Scientist: What does the surface that this binder covers look like?

Colleague: The target is angiotensin-converting enzyme 2, perhaps only one domain of it. The binder, an 87-residue minibinder, lies mostly against helices. Their exposed face mixes greasy side chains, chiefly isoleucine, leucine and phenylalanine, with glutamates, lysines and arginines. A partner therefore has to bury oil and match charge in the same small area.

Scientist: How far can I trust what you tell me about it?

Colleague: As far as a calculation goes. Both the structures and the verdicts on binding are computed from predicted complexes, and nothing here is measured.

Scientist: Here are the two chains we start from.

Target: MGESSTSYIRMVQRLIEECIIFKMSKEECMEALSNHANIQPIITSTVWKELEKENKEFFEAYAKSREERGSELETRQGIQKLLLDSFKKDTATSDAYCDNN

Starting binder: GPLPPFEELSWEEREEALREGLEDERFRISPRLRELLVGVLSVYFSPEIDEEREREVMEAAEEAGKEDLIELFEELLRIKRAEMAAQ

Predicted starting complex, target first:
Amino acid sequence: MGESSTSYIRMVQRLIEECIIFKMSKEECMEALSNHANIQPIITSTVWKELEKENKEFFEAYAKSREERGSELETRQGIQKLLLDSFKKDTATSDAYCDNN
Amino acid sequence: GPLPPFEELSWEEREEALREGLEDERFRISPRLRELLVGVLSVYFSPEIDEEREREVMEAAEEAGKEDLIELFEELLRIKRAEMAAQ
């Protein structure tokens, strides 16, 4: 159980990094990880906030980078939102098996 | 590693740096925070309710002064209880 929790935290950090590659906001990341990996949003929020505290200069540059690459990012974020909506529908379909909602 | 400051990187270099960040200080959570999160998650994922362990983990978060962890743990306990009651 302790090893699982350590692996879980690493997974959450890795997934946040994926979301950052796509220029997602914290709130978009929380929704994506909930839909894709069944991660409680408050876990994502807490890890994100602590990453911000440990990496202030990075997250400041990240915010600027999001504005500077808006056209590419809007395309990627648009795709990301479509995938989020699609995953919500897929979760409600045949994948609604014993995996505990 | 040998990379320049993040703000000087191209987007492709930032993506690679992000993927390597688990080994770099920029993407690591402090060791103390990691230990507290492990405790919180170990309780959350446990299939049983152990109120003594819950108290011990909460006390550790309180002693560390981590309000975010206290809020996290309270919410996860609420979710755990609701999920178990729905079973």

Scientist: The first edit is leucine 72 to glutamate, in the binder's helix 4. Does this design bind more tightly than the parent sequence?

Colleague: No, its binding is predicted to be weaker, so the parent sequence stays. Leu72 packs against the target's Ile42, Ile43 and Thr46. The model with Glu72 is too uncertain to read contacts from. A likely reason is that a charged side chain suits a greasy patch poorly.

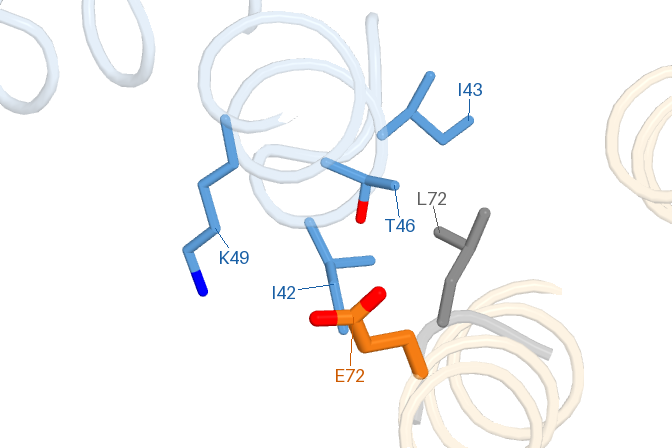
Close-up of leucine 72 to glutamate, with the old side chain gray, the new one orange, and the target's Ile42, Ile43, Thr46 and Lys49 blue. These views use one predicted model apiece and draw its polar contacts as dashes; the text goes by what most predictions agree on, which may be fewer bonds.

Scientist: Next come two edits together, phenylalanine 45 to threonine at the end of helix 2 and serine 46 to lysine in the loop beside it. Do they improve complementarity with the target?

Colleague: No, binding is predicted to worsen, and neither edit is kept. Phe45 packs on the target's Tyr8, while Ser46 has no lasting contact. The new placement can't be read reliably. Losing an aromatic partner for Tyr8 may matter, but the pair doesn't show which edit is responsible.

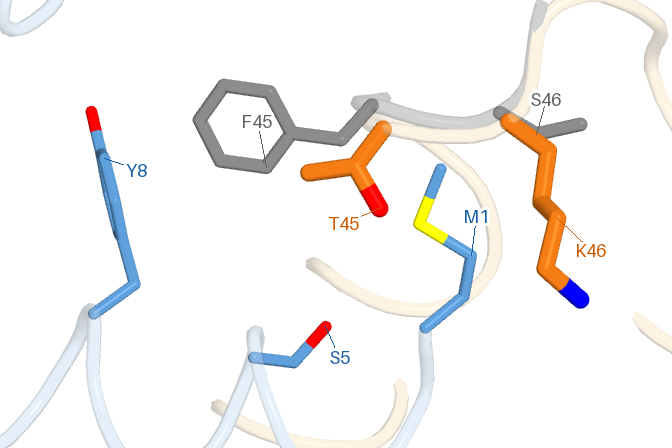
Close-up of phenylalanine 45 to threonine and serine 46 to lysine, with the target's Met1, Ser5 and Tyr8 drawn.

Scientist: Now aspartate 24 to lysine, near the end of helix 1. Does it leave the binder better or worse than the parent sequence?

Colleague: Better, by prediction, so Lys24 joins the parent sequence. Yet neither Asp24 nor Lys24 holds a steady contact with the target. The binder shifts a little, and its Tyr44 even loses a hydrogen bond to the target's Gln40. The contacts don't explain the gain.

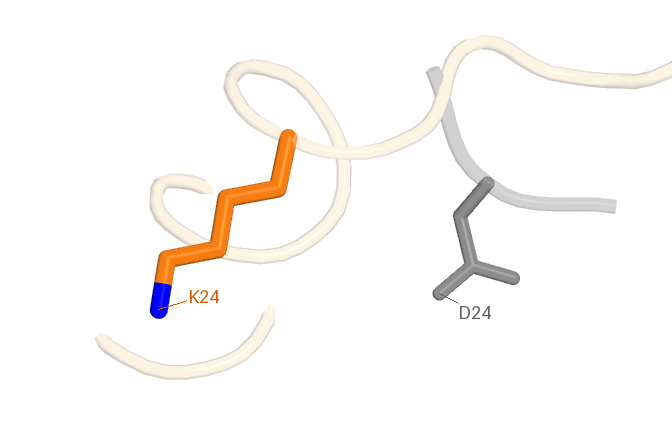
Close-up of aspartate 24 to lysine, where no target residue is close enough to be drawn.

Scientist: On top of that, glutamate 25 to tyrosine, in the loop after helix 1, and lysine 66 to aspartate, in the loop before helix 4. Is this a worse binder than the parent sequence?

Colleague: No, it is predicted to bind far better, and both edits are kept. Position 25 shows no steady contact before or after. Lys66 forms a salt bridge with the target's Glu50; Asp66 forms one with Lys53 instead, though it now sits near Glu50, a like charge. The binder also shifts, and its Asp68 gains a salt bridge with the target's Lys49, while Leu76 no longer packs on Gln40. More acid facing the target's lysines may help, but the two edits can't be separated.

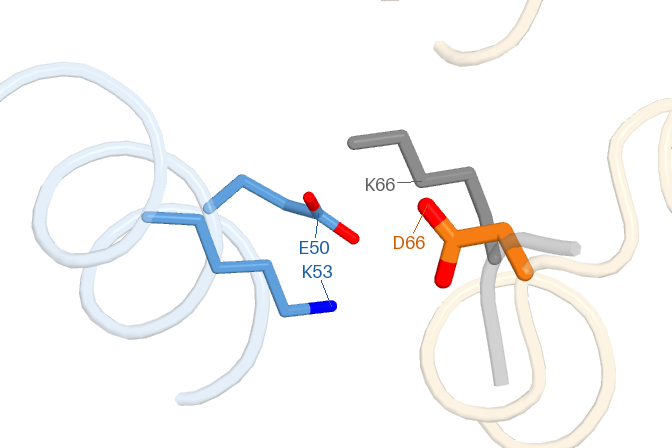
Close-up of lysine 66 to aspartate, with the target's Glu50 and Lys53 drawn.

Scientist: The next pair is isoleucine 29 to leucine, in the loop before helix 2, and glutamate 83 to arginine, late in helix 4. Does this design bind more tightly than the parent sequence?

Colleague: Yes, tighter binding is predicted, and both edits carry forward. Ile29 packs on the target's Gln13 and Leu51; Leu29 keeps Leu51 and trades Gln13 for Glu50. Glu83 makes only a marginal contact with Gln40, and Arg83 makes none that lasts. One greasy side chain replaces another, so the contacts give no clear reason for the gain.

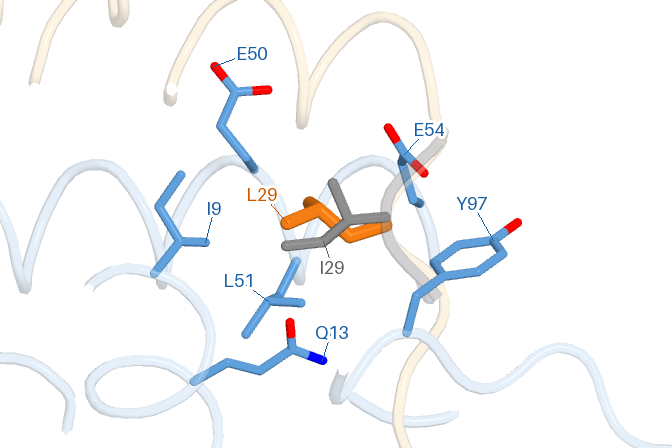
Close-up of isoleucine 29 to leucine, with the target's Ile9, Gln13, Glu50, Leu51, Glu54 and Tyr97 drawn.

Scientist: What about arginine 28 to leucine, in that same loop, with tyrosine 44 to phenylalanine in helix 2? Is complementarity improved?

Colleague: No, the prediction is that binding worsens, and the parent sequence is unchanged. Arg28's side chain hydrogen-bonds to the backbone of the target's Glu54, and its own backbone bonds to Asn55. Leu28 keeps only faint contacts there. Phe44 packs on Gln40, where Tyr44 has just a light touch. The binder shifts, and its Trp11 comes away from the target's Arg69. The lost hydrogen bonds are a plausible cause, though the edits come together.

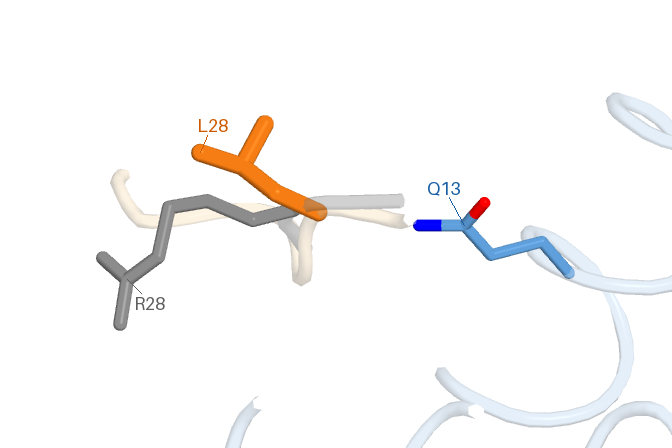
Close-up of arginine 28 to leucine, with the target's Gln13 drawn.

Scientist: Then serine 30 to aspartate, at the end of the same loop. Better or worse than the parent sequence?

Colleague: Far worse, according to the prediction, so serine stays. Ser30 hydrogen-bonds to the target's Glu54 through both its backbone and its side chain. Asp30 loses both bonds and places a negative charge near a negative residue, which probably repels. Elsewhere, the binder's Val38 loses its packing on the target's Ser5.

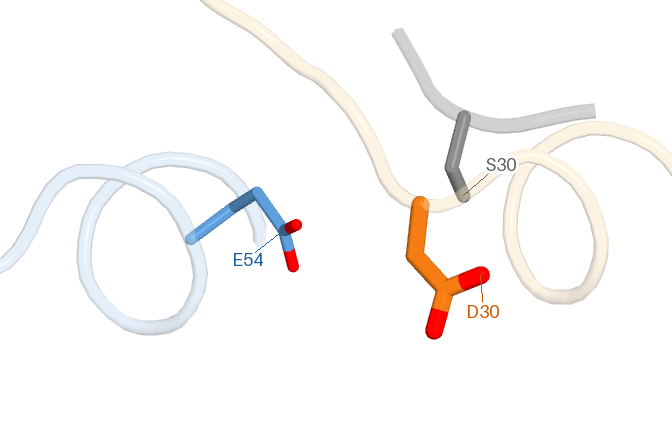
Close-up of serine 30 to aspartate, with the target's Glu54 drawn.

Scientist: Two more together: phenylalanine 45 to tryptophan, and aspartate 66 back to lysine. Is the result a worse binder than the parent sequence?

Colleague: Yes, it is expected to bind far worse, and both edits are dropped. Trp45 still packs on the target's Tyr8 and adds Ser5. Lys66 swaps the salt bridge with Lys53 for one with Glu50. The binder's Asp68 and Leu69 now pack on Glu50, but Asp68 gives up its salt bridge with Lys49, and Val38 leaves Ile9. Fewer acid–lysine pairings may be part of the reason, without clearing the bulkier tryptophan.

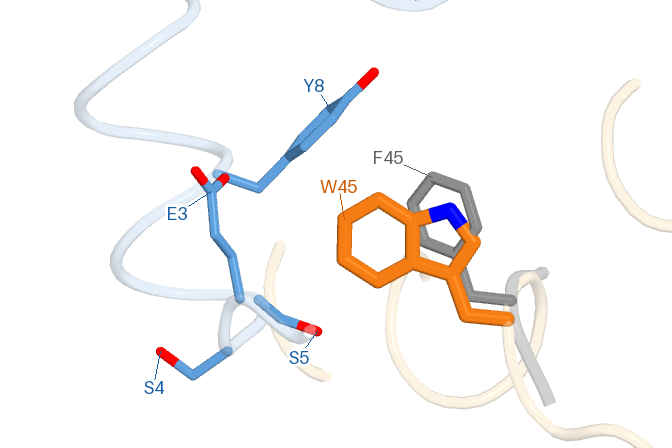
Close-up of phenylalanine 45 to tryptophan, with the target's Glu3, Ser4, Ser5 and Tyr8 drawn.

Scientist: Now leucine 37 to arginine in helix 2, along with glutamate 75 to lysine in helix 4. Does this design bind more tightly than the parent sequence?

Colleague: No; much weaker binding is predicted, and the parent sequence stands. Leu37 packs on the target's Ile9, and Glu75 lies against Ile42. With both replaced, the modelled placement is too unsure to give contacts. Charge set against Ile9 is a reasonable suspect, but the pair leaves the blame shared.

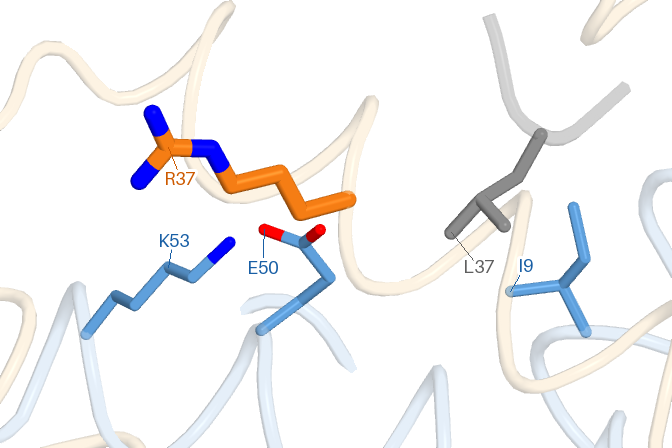
Close-up of leucine 37 to arginine, with the target's Ile9, Glu50 and Lys53 drawn.

Scientist: Take position 75 alone, then: glutamate 75 to methionine. Does that improve the fit to the target?

Colleague: No, binding is predicted to worsen, and by a large margin, so Glu75 remains. Met75 still packs on the target's Ile42, just as glutamate does. The binder shifts and its Trp11 loses contact with the target's Arg69. That seems small beside the size of the drop, which the contacts don't really explain.

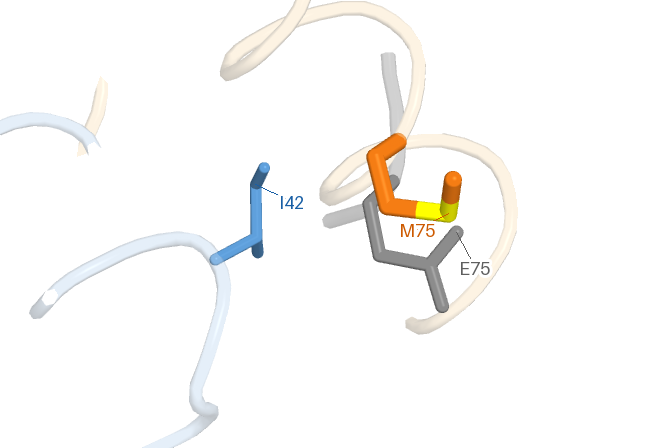
Close-up of glutamate 75 to methionine, with the target's Ile42 drawn.

Scientist: Back to position 30, this time serine 30 to asparagine. Does it leave the binder better or worse?

Colleague: Worse, the model suggests, though the fall is smaller than with aspartate. Serine stays. Asn30 packs on the target's Glu54 but makes neither of serine's hydrogen bonds to it. The binder shifts: its Leu76 gains packing on Gln40, and Val38 loses Ser5. Asparagine is neutral, so repulsion can't be the whole story here; the lost hydrogen bonds are common to both edits.

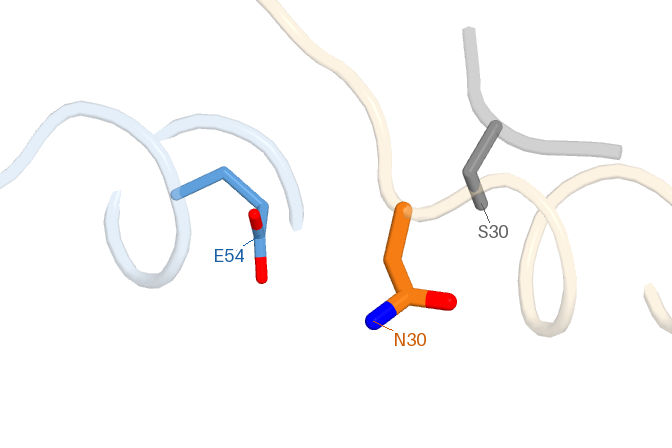
Close-up of serine 30 to asparagine, with the target's Glu54 drawn.

Scientist: Next is leucine 33 to isoleucine, in helix 2. Is the design a worse binder than the parent sequence?

Colleague: No, it is predicted to bind better, and Ile33 is carried forward. Both side chains pack on the target's Glu50. They are alike in size and greasiness, so the listed contacts don't account for the improvement.

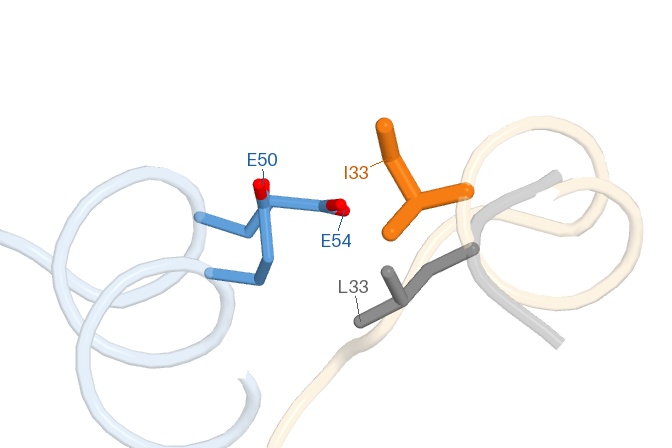
Close-up of leucine 33 to isoleucine, with the target's Glu50 and Glu54 drawn.

Scientist: From there, isoleucine 33 to tyrosine together with its neighbor, arginine 34 to tryptophan. Does this bind more tightly than the parent sequence?

Colleague: No; binding is predicted to be far weaker, and neither edit stays. The binder settles in a different position altogether. Ile33 packs on the target's Glu50, whereas Tyr33 lands on Arg76. Arg34 only grazes Ile9, and Trp34 finds nothing steady. Two bulky aromatics side by side may not fit the original arrangement, but which one displaces it is unknown.

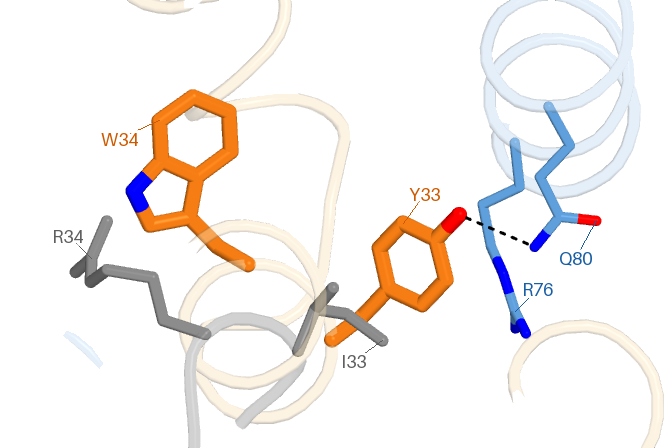
Close-up of isoleucine 33 to tyrosine and arginine 34 to tryptophan, with the target's Arg76 and Gln80 drawn.

Scientist: Proline 4 to valine and glutamate 7 to proline both fall in the loop at the binder's start. Do they improve complementarity?

Colleague: No, binding is predicted to be about unchanged, and the parent sequence is kept. None of the four side chains, old or new, has a steady contact with the target. The binder shifts slightly, and a flat result fits positions that carry so little of the interface.

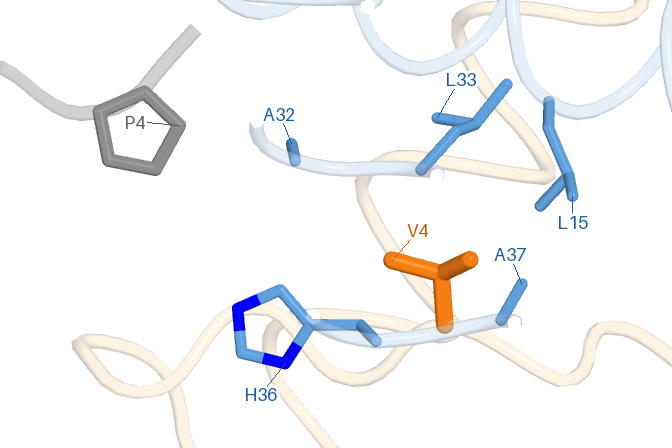
Close-up of proline 4 to valine, with the target's Leu15, Ala32, Leu33, His36 and Ala37 drawn.

Scientist: And alanine 17 to tryptophan with leucine 18 to glutamate, both in helix 1? Better or worse than the parent sequence?

Colleague: Neither; predicted binding looks about equal, so the edits aren't adopted. Ala17 packs on the target's Arg76, and Trp17 doesn't hold on to it. Leu18 packs on Ile21 and Ile79, while Glu18 forms a salt bridge with the target's Lys23 as the binder shifts. The new charge pairing perhaps offsets the lost packing.

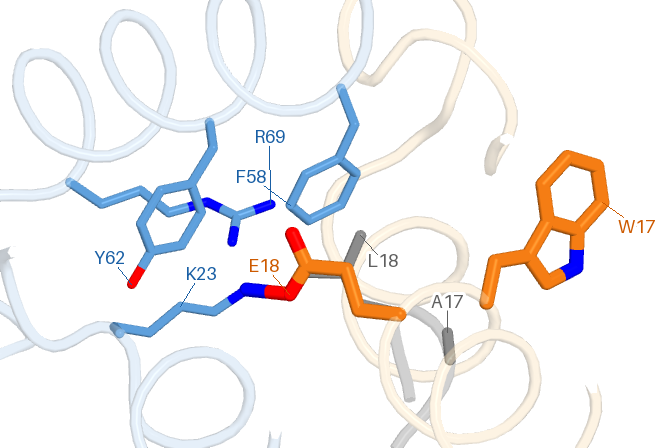
Close-up of leucine 18 to glutamate and alanine 17 to tryptophan, with the target's Lys23, Phe58, Tyr62 and Arg69 drawn.

Scientist: Now tryptophan 11 to arginine in helix 1, plus arginine 26 to phenylalanine in the loop that follows it. Is this a worse binder than the parent sequence?

Colleague: Yes, far worse by prediction, and both are set aside. Trp11 packs on the target's Phe22; Arg11 reaches nothing steady. Phe26 removes a positive charge from beside the target's Arg14 but gains only a faint contact with Asn55. The binder shifts, and Ser30 packs on Glu54 instead of hydrogen-bonding to it. Losing the aromatic contact with Phe22 may contribute, though the edits aren't separated.

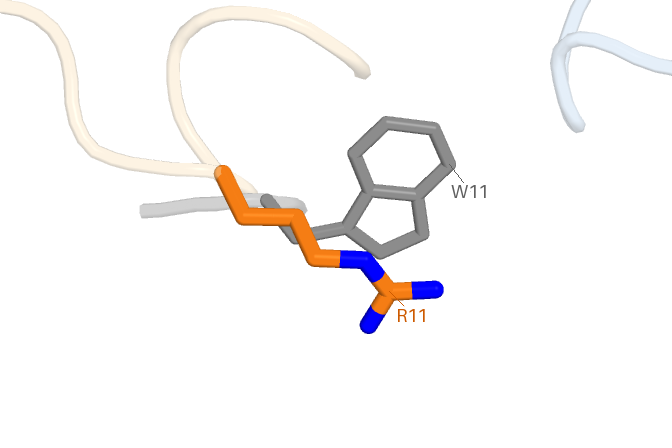
Close-up of tryptophan 11 to arginine, where no target residue is close enough to be drawn.

Scientist: In helix 4, aspartate 68 to tyrosine goes with glutamate 75 to tryptophan. Does this design bind more tightly than the parent sequence?

Colleague: No; it is modelled as a much weaker binder, and the parent sequence holds. Asp68 has salt bridges with the target's Lys49 and Lys53, despite sitting near Glu50. Tyr68 packs on both lysines but can't pair with their charge, a likely cost. Trp75 still packs on Ile42, as Glu75 does, so its share is unclear.

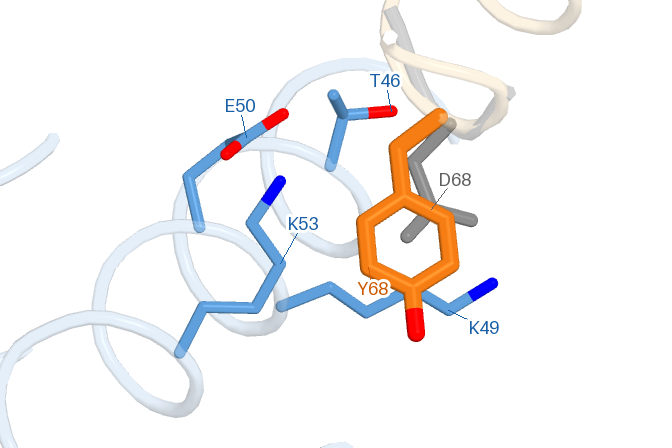
Close-up of aspartate 68 to tyrosine, with the target's Thr46, Lys49, Glu50 and Lys53 drawn.

Scientist: Last, alanine 17 to glutamine with leucine 29 to asparagine. Does complementarity improve?

Colleague: No, binding is predicted to be unchanged, near enough, and neither edit is taken. Gln17 loses the packing on the target's Arg76, and Asn29 only brushes Gln13, Glu50, Leu51 and Glu54. The binder shifts. Its Arg34 gains packing on Ile9 and a hydrogen bond to Gln13, and Arg26 moves away from Arg14. In exchange, backbone hydrogen bonds are lost from Phe27 to Gln13 and from Ser30 to Glu54. Gains and losses may roughly cancel.

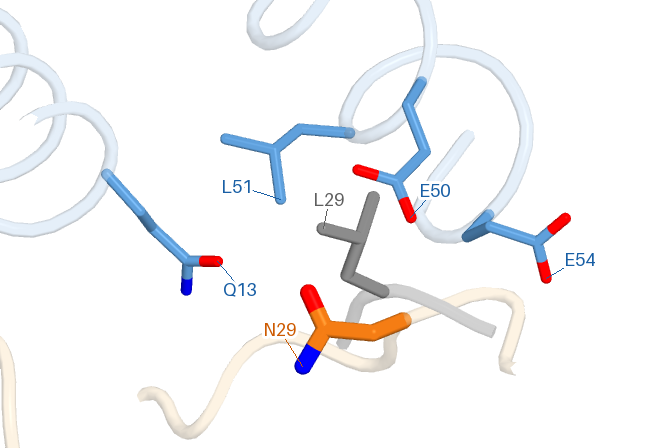
Close-up of leucine 29 to asparagine, with the target's Gln13, Glu50, Leu51 and Glu54 drawn.

Scientist: So which sequence comes out on top?

Colleague: The one with Lys24, Tyr25, Leu29, Ile33, Asp66 and Arg83, predicted to bind far better than the starting binder.

Final binder: GPLPPFEELSWEEREEALREGLEKYRFRLSPRIRELLVGVLSVYFSPEIDEEREREVMEAAEEAGDEDLIELFEELLRIKRARMAAQ

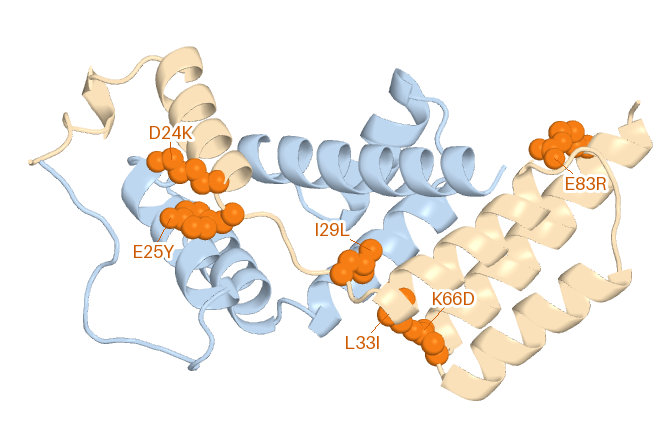
The whole final complex, target pale blue and binder pale orange, with the side chains that differ from the start shown as orange spheres.

Scientist: What does this target want from a binder?

Colleague: The predictions favor greasy side chains over its isoleucines: Leu72 on Ile42 and Ile43, and probably Leu37 on Ile9. They also favor aromatics at 45, against Tyr8, and at 11, against Phe22, though those replacements are tested only in pairs. In the final model, Tyr25 also packs on Leu83, Leu84 and Phe87.

Scientist: And the polar positions?

Colleague: Serine at 30 is the clearest case, since aspartate and asparagine each lose its hydrogen bonds to Glu54 and each is predicted to be worse. Acids at 66 and 68 seem to suit Lys49 and Lys53, again with the doubt that paired edits leave. Keep Glu75 too: methionine alone is predicted to be far worse, and lysine and tryptophan fare no better in pairs, for reasons the contacts don't show.

Scientist: Where is there freedom, and what should I avoid?

Colleague: Positions 4, 7, 17 and 18 tolerate the swaps tried, as does 29 when leucine becomes asparagine. Position 33 favors isoleucine slightly over leucine, with no visible reason, and Lys24 helps without touching the target. The predictions advise against putting charge on the isoleucine patch, negative charge beside Glu54, or paired bulky aromatics at 33 and 34.